Q: The site on nucleoid-associated protein KVU_0418 is a long, methionine-rich helical surface, edged with polar groups and flexible-looking loops. How does a binder cover so much oily surface while satisfying those edges?

The target sequence is MFKGMGGLGDMAKMMKTAQDMQEKMQRLQEDLENTVVEGQSGAGLVRVSVTAKGEIRALSIDPSILVASEKEVVEDLILAAIRDGQSRAAERSAQETRRMADGLGLPPDFKLPF

The starting 88-residue minibinder is SDSDSDSDAEIERMLRILRQMRAMAPRLLRGFLKTVERLLEIIEAGGGGPQGEALKAMVKQLLREMLKIYERTERDIEEDIEEVKAMA

A model of the two together, with the target as the first chain:
Amino acid sequence: MFKGMGGLGDMAKMMKTAQDMQEKMQRLQEDLENTVVEGQSGAGLVRVSVTAKGEIRALSIDPSILVASEKEVVEDLILAAIRDGQSRAAERSAQETRRMADGLGLPPDFKLPF
Amino acid sequence: SDSDSDSDAEIERMLRILRQMRAMAPRLLRGFLKTVERLLEIIEAGGGGPQGEALKAMVKQLLREMLKIYERTERDIEEDIEEVKAMA
């Protein structure tokens, strides 16, 4: 057997790894777009729906706080709900990204950067 | 048949295989690089942040490993060719 045959085999494995990663990455992006988490503030008086990619999809404000004299409170609660939702979305994205990386069929000697 | 003729035919067959292997390595590398390009596009489309940077780092590590394998493979194929030519 030629010495170069082993190297060609290793290159083919790396190509397969890259192709598997591409497929899983594409699926990850689609899944994150369809995954929604909820941020909240004011014990649920303001709620925000955020995708795992960070897109804000919906805002819900309990009518009980929609009073003109409470304008600054409502604004603060909206910002707080957005921050909470974005934090939860980031946590979910990190979790799903790690699961995808753990499921890759990497060569035994390959060291993940994370 | 002539033993010199049989030996020459075997050497030519081995050289033909090795030249095919030499041609295959850059094709595998080009395909790999195209896949890396698509991976980086997908990561860019997914937004930045720590996850995006981690994924880029993983892709860069794959690229580094492939380049090491490619360099070794080219060297080994050229050595194989030289060894077969020395049999003639």

A: It lays two helices along the site. All structures and binding effects here are computed predictions, not measurements. Each mutant is built on and compared with the template, the best design so far.

Q: Is Q51Y/L62A/D80Y likely to strengthen binding?

A: No, it probably weakens it greatly. In the template's second helix, Q51 touches target A94, L62 meets target M14 and F110, and D80 hydrogen-bonds to the backbone of target K3 and G4. The mutant has no reliable placement, so lost packing and lost hydrogen bonds are only possible causes.

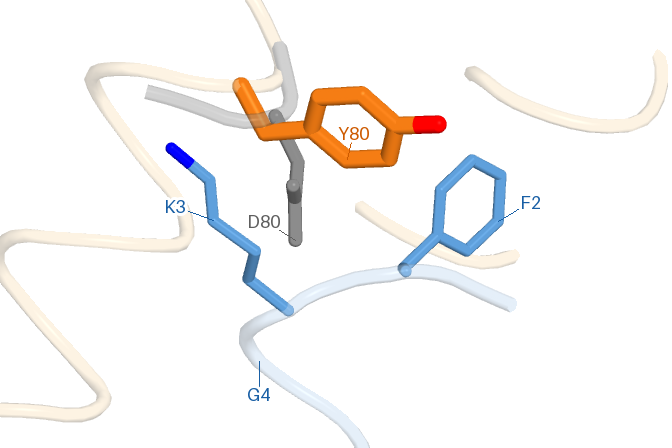
D80Y overlaid on the earlier pose beside target F2, K3 and G4, with the old side chain gray, the new one orange and target residues blue. In every panel, a dashed line is a polar contact in that particular model; the description keeps to bonds found in a majority of the models.

Q: How does Q61N/M66F/D76N alter recognition of the target?

A: Predicted recognition worsens sharply. Binder Q61 originally touches target F110, M66 lies against target M11 and M14, and D76 meets target K3. A rigid ring may fit less easily than methionine, but the mutant's pose is too uncertain to tell.

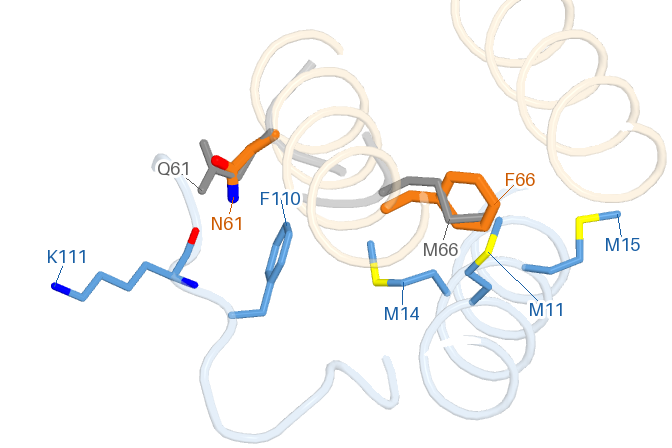
Q61N and M66F overlaid on the earlier pose near target M11, M14 and F110.

Q: Is T35V/L39M/E65H predicted to bind more strongly?

A: Yes, it appears to, and it becomes the template. On the first helix, V35 keeps threonine's contacts with target A18, Q19 and Q22 without a hydroxyl to bury. M39 adds target A18 to its neighbours M21, Q22 and M25. On the second helix, position 65 trades target F110 for M14 and P107, while binder R72 loses its salt bridge to target D10. Better nonpolar packing may explain the gain, though no single mutation can be credited.

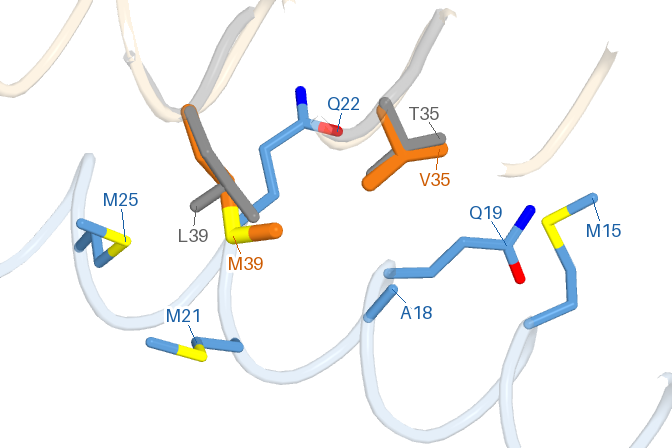
L39M and T35V against target A18, Q19, M21, Q22 and M25.

Q: What is the expected binding outcome of V59Y/T73Q/D76E?

A: Probably much diminished binding. Binder Y59 reaches target M21, which valine only grazed, and E76 still meets target K3. But T73 packed against target G7, L8 and M11 and hydrogen-bonded to the G7 backbone, whereas Q73 keeps only the G7 packing. That close approach may need a short side chain.

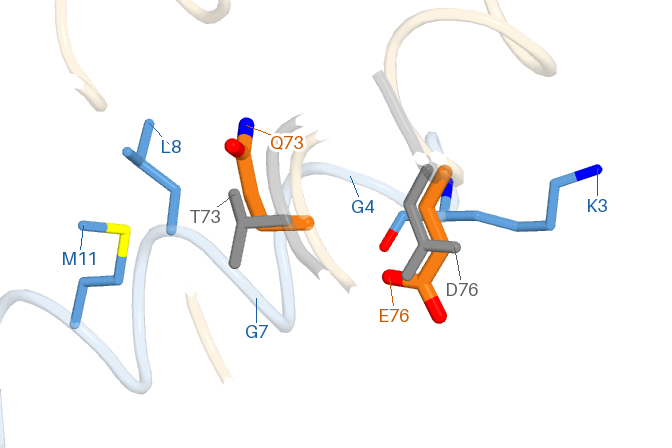
T73Q and D76E near target K3, G7, L8 and M11.

Q: Is M21H/R38N/M39L likely to strengthen binding?

A: No, it is probably neutral, and the template stays. Binder H21 keeps target M5 and L8 but releases F2 and G4, and L39 loses target A18. N38 adds a hydrogen bond to target Q22, which may offset those losses.

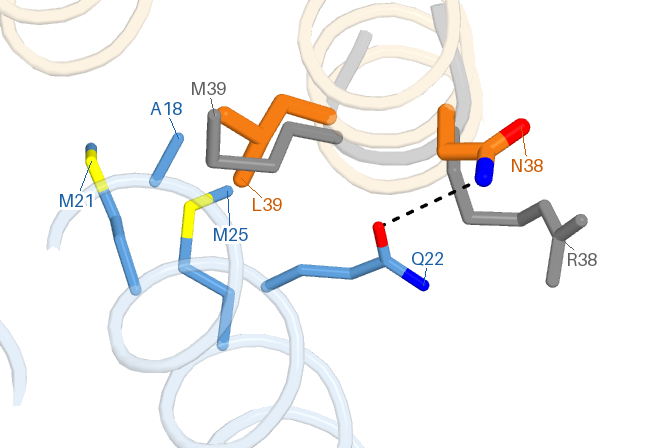
M39L and R38N beside target A18, M21, Q22 and M25.

Q: How does binder M14D alter recognition?

A: Recognition is predicted to be about the same, so the mutation is not kept. Aspartate touches target F2 as methionine did, suggesting that this first-helix position is exposed enough to tolerate a charge.

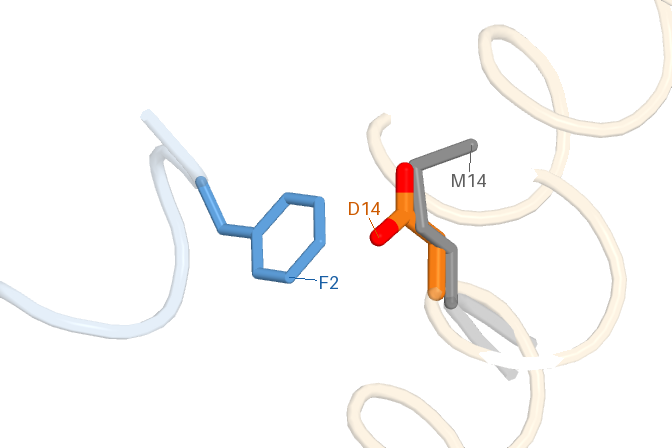
Binder M14D beside target F2.

Q: Is L62I/M66W/I69N predicted to bind more strongly?

A: No, it appears to bind more weakly. Binder I62 keeps target F110 but exchanges M14 and A18 for M21. W66 retains its packing and hydrogen-bonds to the target M11 backbone. N69 merely brushes target M11, where isoleucine covered D10, M11 and M14. The new bond apparently cannot repay the lost nonpolar cover.

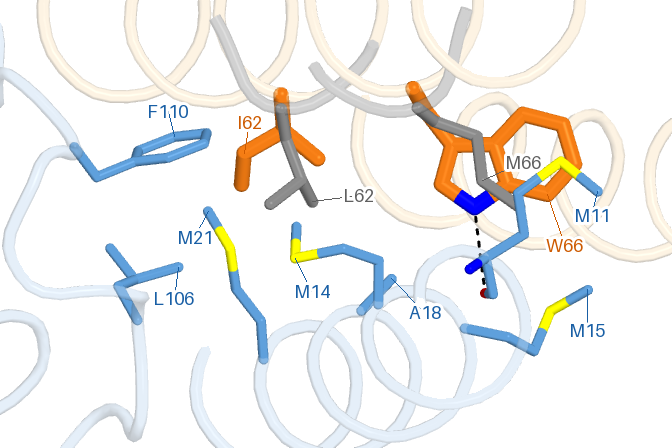
L62I and M66W among target M11, M14, A18, M21 and F110.

Q: What is the expected outcome of L28E/G46A/L55A?

A: Probably far weaker binding. Binder E28 puts a charge against target M11, where leucine sat, and A55 loses leucine's hold on target M25 and T97. Position 46 hardly reaches the target either way. Burying a carboxylate and leaving a cavity could both be costly.

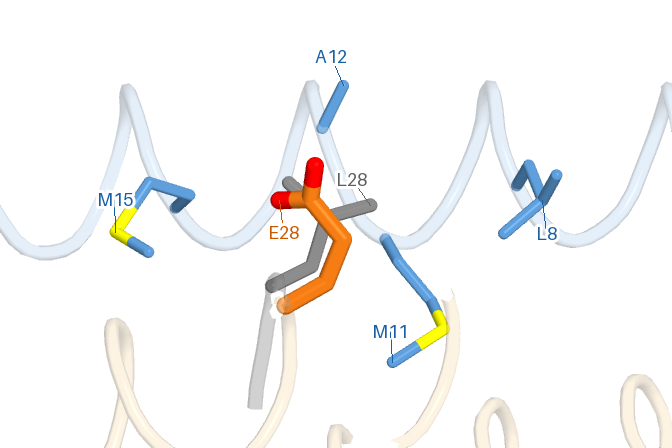
Binder L28E near target L8, M11, A12 and M15.

Q: Is L28V/L62E/T73L likely to strengthen binding?

A: No, it probably weakens it greatly, and the binder shifts to a different pose. Its V28 moves from target M11 to M14 and M15, E62 leaves target M14, A18 and F110 for M21, and L73 loses the backbone bond to target G7. Charge at the oily position 62 is one plausible cause.

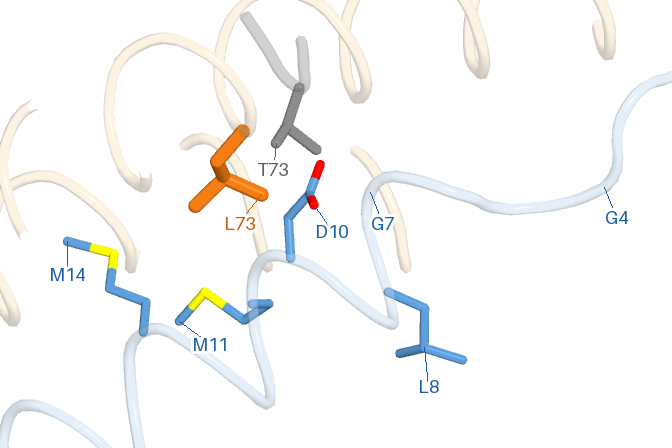
T73L near target G7, L8, D10 and M11.

Q: How does Q61E alter recognition?

A: Predicted recognition improves, and this becomes the template. Glutamate still touches target F110 but loses glutamine's bond to the K111 backbone. Elsewhere, binder Q51 gains hydrogen bonds to target Q29 and K53, and M58 reaches target M100. The negative charge may suit target K111 nearby, although no salt bridge appears.

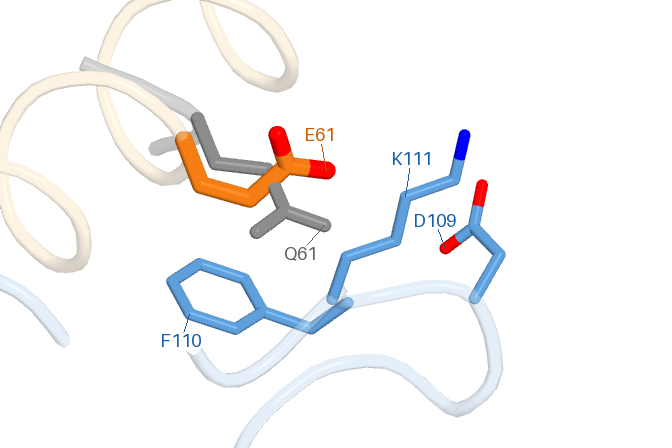
Q61E beside target D109, F110 and K111.

Q: Is binder M14L predicted to bind more strongly?

A: No, it appears comparable and is not carried forward. Leucine gives up steady contact with target F2, so this position seems to contribute little.

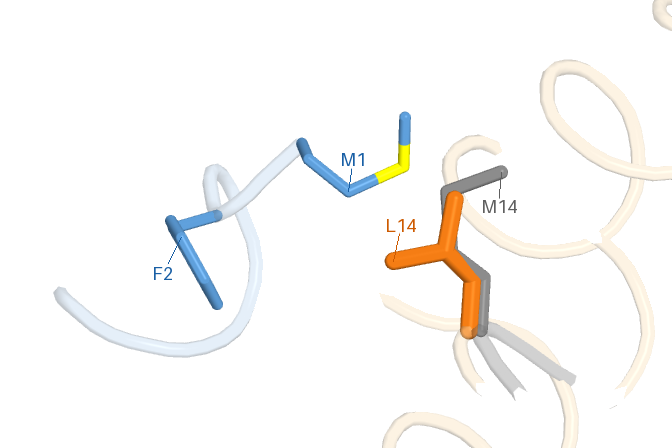
Binder M14L near target M1 and F2.

Q: What is the expected outcome of V35S/M39Q/Q51L?

A: Probably diminished binding. Binder S35 and Q39 both hydrogen-bond to the target A18 backbone, and S35 also bonds to Q22, though it packs less than valine. L51 cannot make glutamine's bonds to target Q29, K53 and T97. Polarity seems to be added where packing is preferable and removed where it has partners.

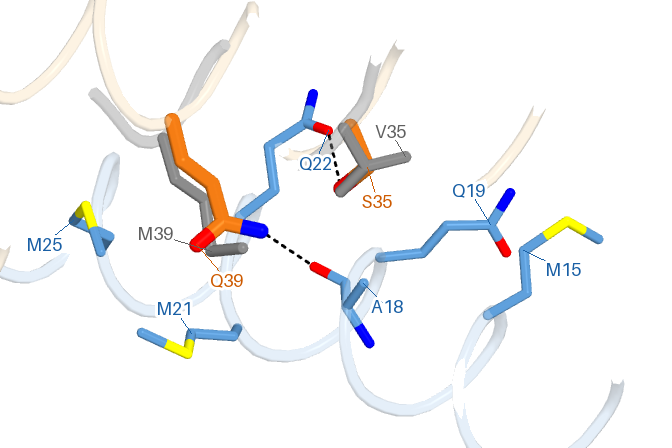
M39Q and V35S against target A18, Q19, M21, Q22 and M25.

Q: Is M21H/I43V/K60E likely to strengthen binding?

A: Yes, likely, and it becomes the template. Binder H21 again keeps only target M5 and L8, V43 withdraws from target M25, and position 60 has no stable contact before or after. Meanwhile binder M39 regains target A18, V59 meets target M25, and E61 bonds to the target K111 backbone. The mutated residues' own contacts do not explain the gain, which may be indirect.

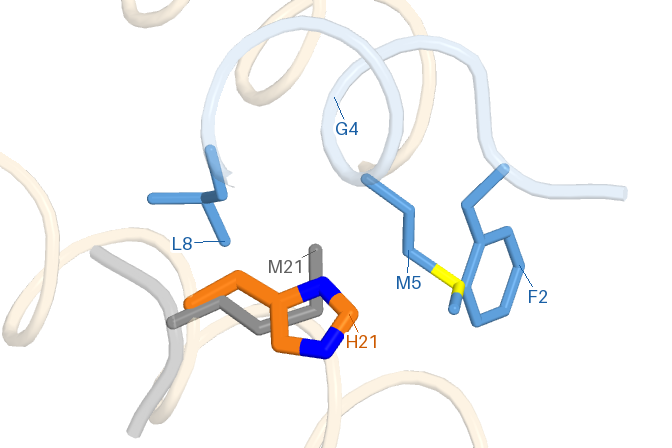
Binder M21H near target F2, G4, M5 and L8.

Q: How does V35T/G46Y/E83Y alter recognition?

A: Predicted recognition worsens. Binder T35 keeps valine's contacts. Y46 gains packing and backbone bonds around target Q29, but glycine's backbone bond to target K53 goes, as do binder Q51's bonds to both. Y83 forfeits the salt bridge to target K3. Those polar losses may outweigh the added surface.

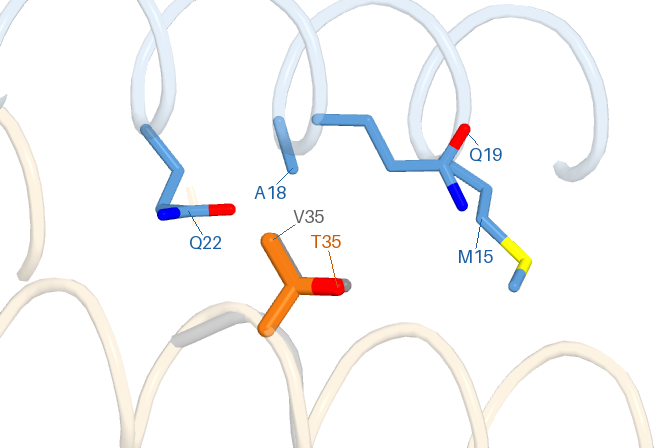
V35T beside target A18, Q19 and Q22.

Q: Is M39L/E61F/L62K predicted to bind more strongly?

A: No, it appears to bind much more weakly. Binder L39 loses target A18, F61 loses glutamate's contacts with target F110 and K111, and K62 only skims target M14 and M21 where leucine packed well. Since M39L also occurs in a neutral mutant, suspicion falls on the other two.

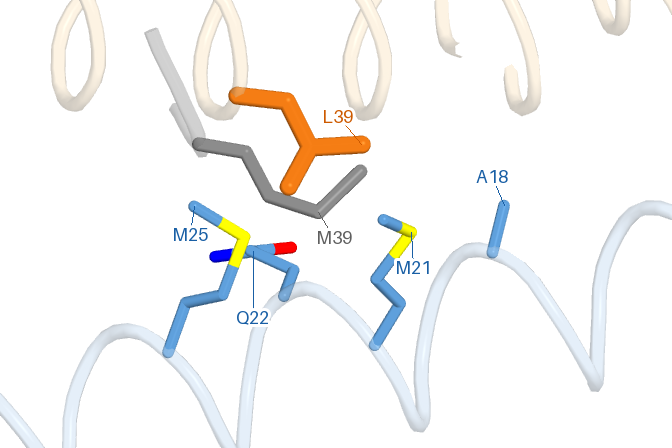
M39L beside target A18, M21, Q22 and M25.

Q: What is the expected outcome of I42F?

A: Probably diminished binding. The ring keeps isoleucine's contacts with target M25 and Q26 and adds Q29. However, binder Q51 loses its bond to that same Q29, and V59 loses target M25, suggesting that the bulk crowds its neighbours.

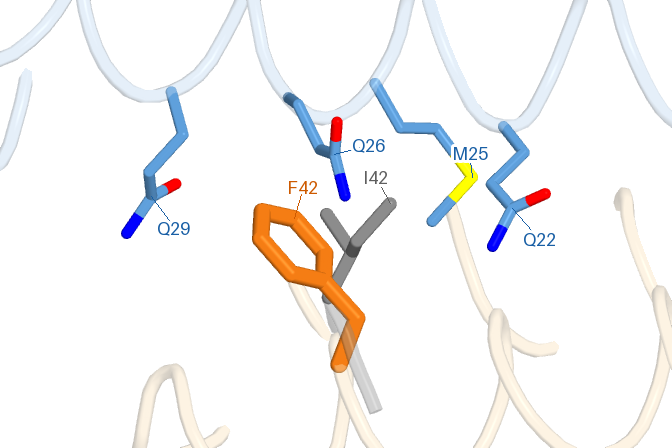
I42F against target M25, Q26 and Q29.

Q: Is V35A/G46N/I69L likely to strengthen binding?

A: No, it probably weakens it greatly. Binder A35 no longer reaches target Q22, and L69 loses target M14. N46 bonds to target Q29 and K53, but binder Q51 loses both, so those bonds may simply change hands while packing thins.

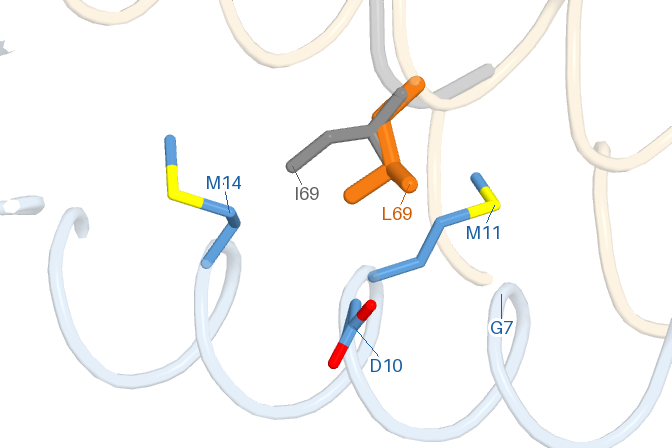
I69L near target D10, M11 and M14.

Q: How does L28K/L29N/V43M alter recognition?

A: Predicted recognition worsens sharply. Binder K28 replaces leucine against target M11, N29 loses a faint contact with it, and M43 packs against target M25, which valine only brushed. Binder Q51 also loses bonds to target Q29 and T97. Charge beside the target's methionine is again a plausible cost.

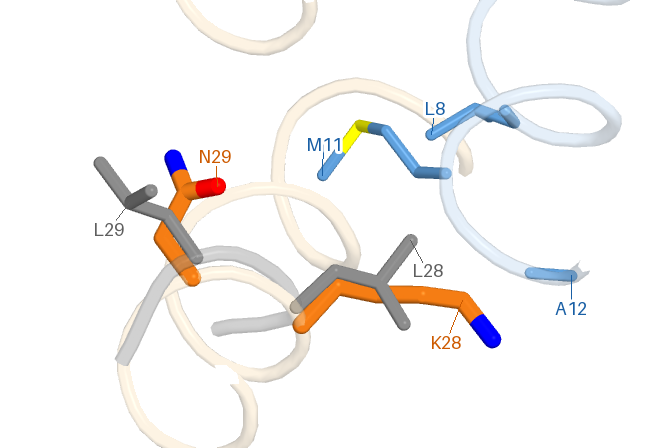
Binder L28K and L29N near target L8, M11 and A12.

Q: Which design comes out best?

A: The one carrying M21H/T35V/L39M/I43V/K60E/Q61E/E65H, which is predicted to bind far better than the start, with a confidently modelled interface.

Its sequence is SDSDSDSDAEIERMLRILRQHRAMAPRLLRGFLKVVERMLEIVEAGGGGPQGEALKAMVEELLRHMLKIYERTERDIEEDIEEVKAMA

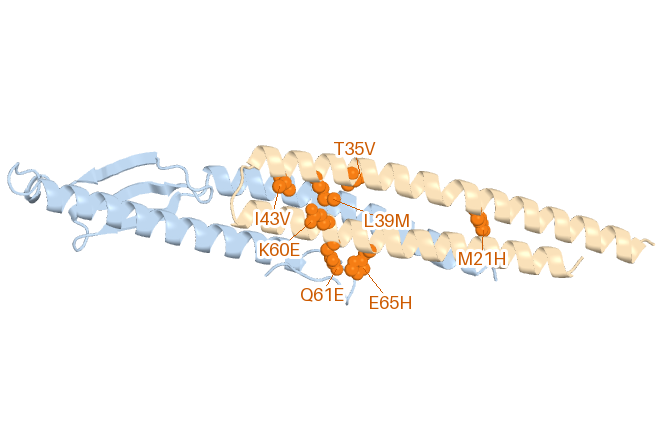
The final complex, with the target pale blue, the binder pale orange and side chains that differ from the start as orange spheres.

Q: What does this target want from a binder?

A: The predictions favor a continuous nonpolar face along the target's methionine-rich helix, formed by binder L28, F32, V35, M39, I42, L55, L62, M66 and I69, with compact T73 near target G7. Binder M58 and H65 meet the target's C-terminal loop, alongside an acidic residue at 61.

At the edges they favor polar partners: binder Q51 for target Q29, K53 and T97, glycine at 46 next to target K53, and acidic E79, D80 and E83 around target K3. Binder position 14 is tolerant.

They argue against charge at binder 28 or 62, small residues at 35 or 55, and bulk at 42, 46 or 73, although only the effect at 42 is isolated by a single mutation. New hydrogen bonds appear to be a poor trade when they cost packing or displace existing ones.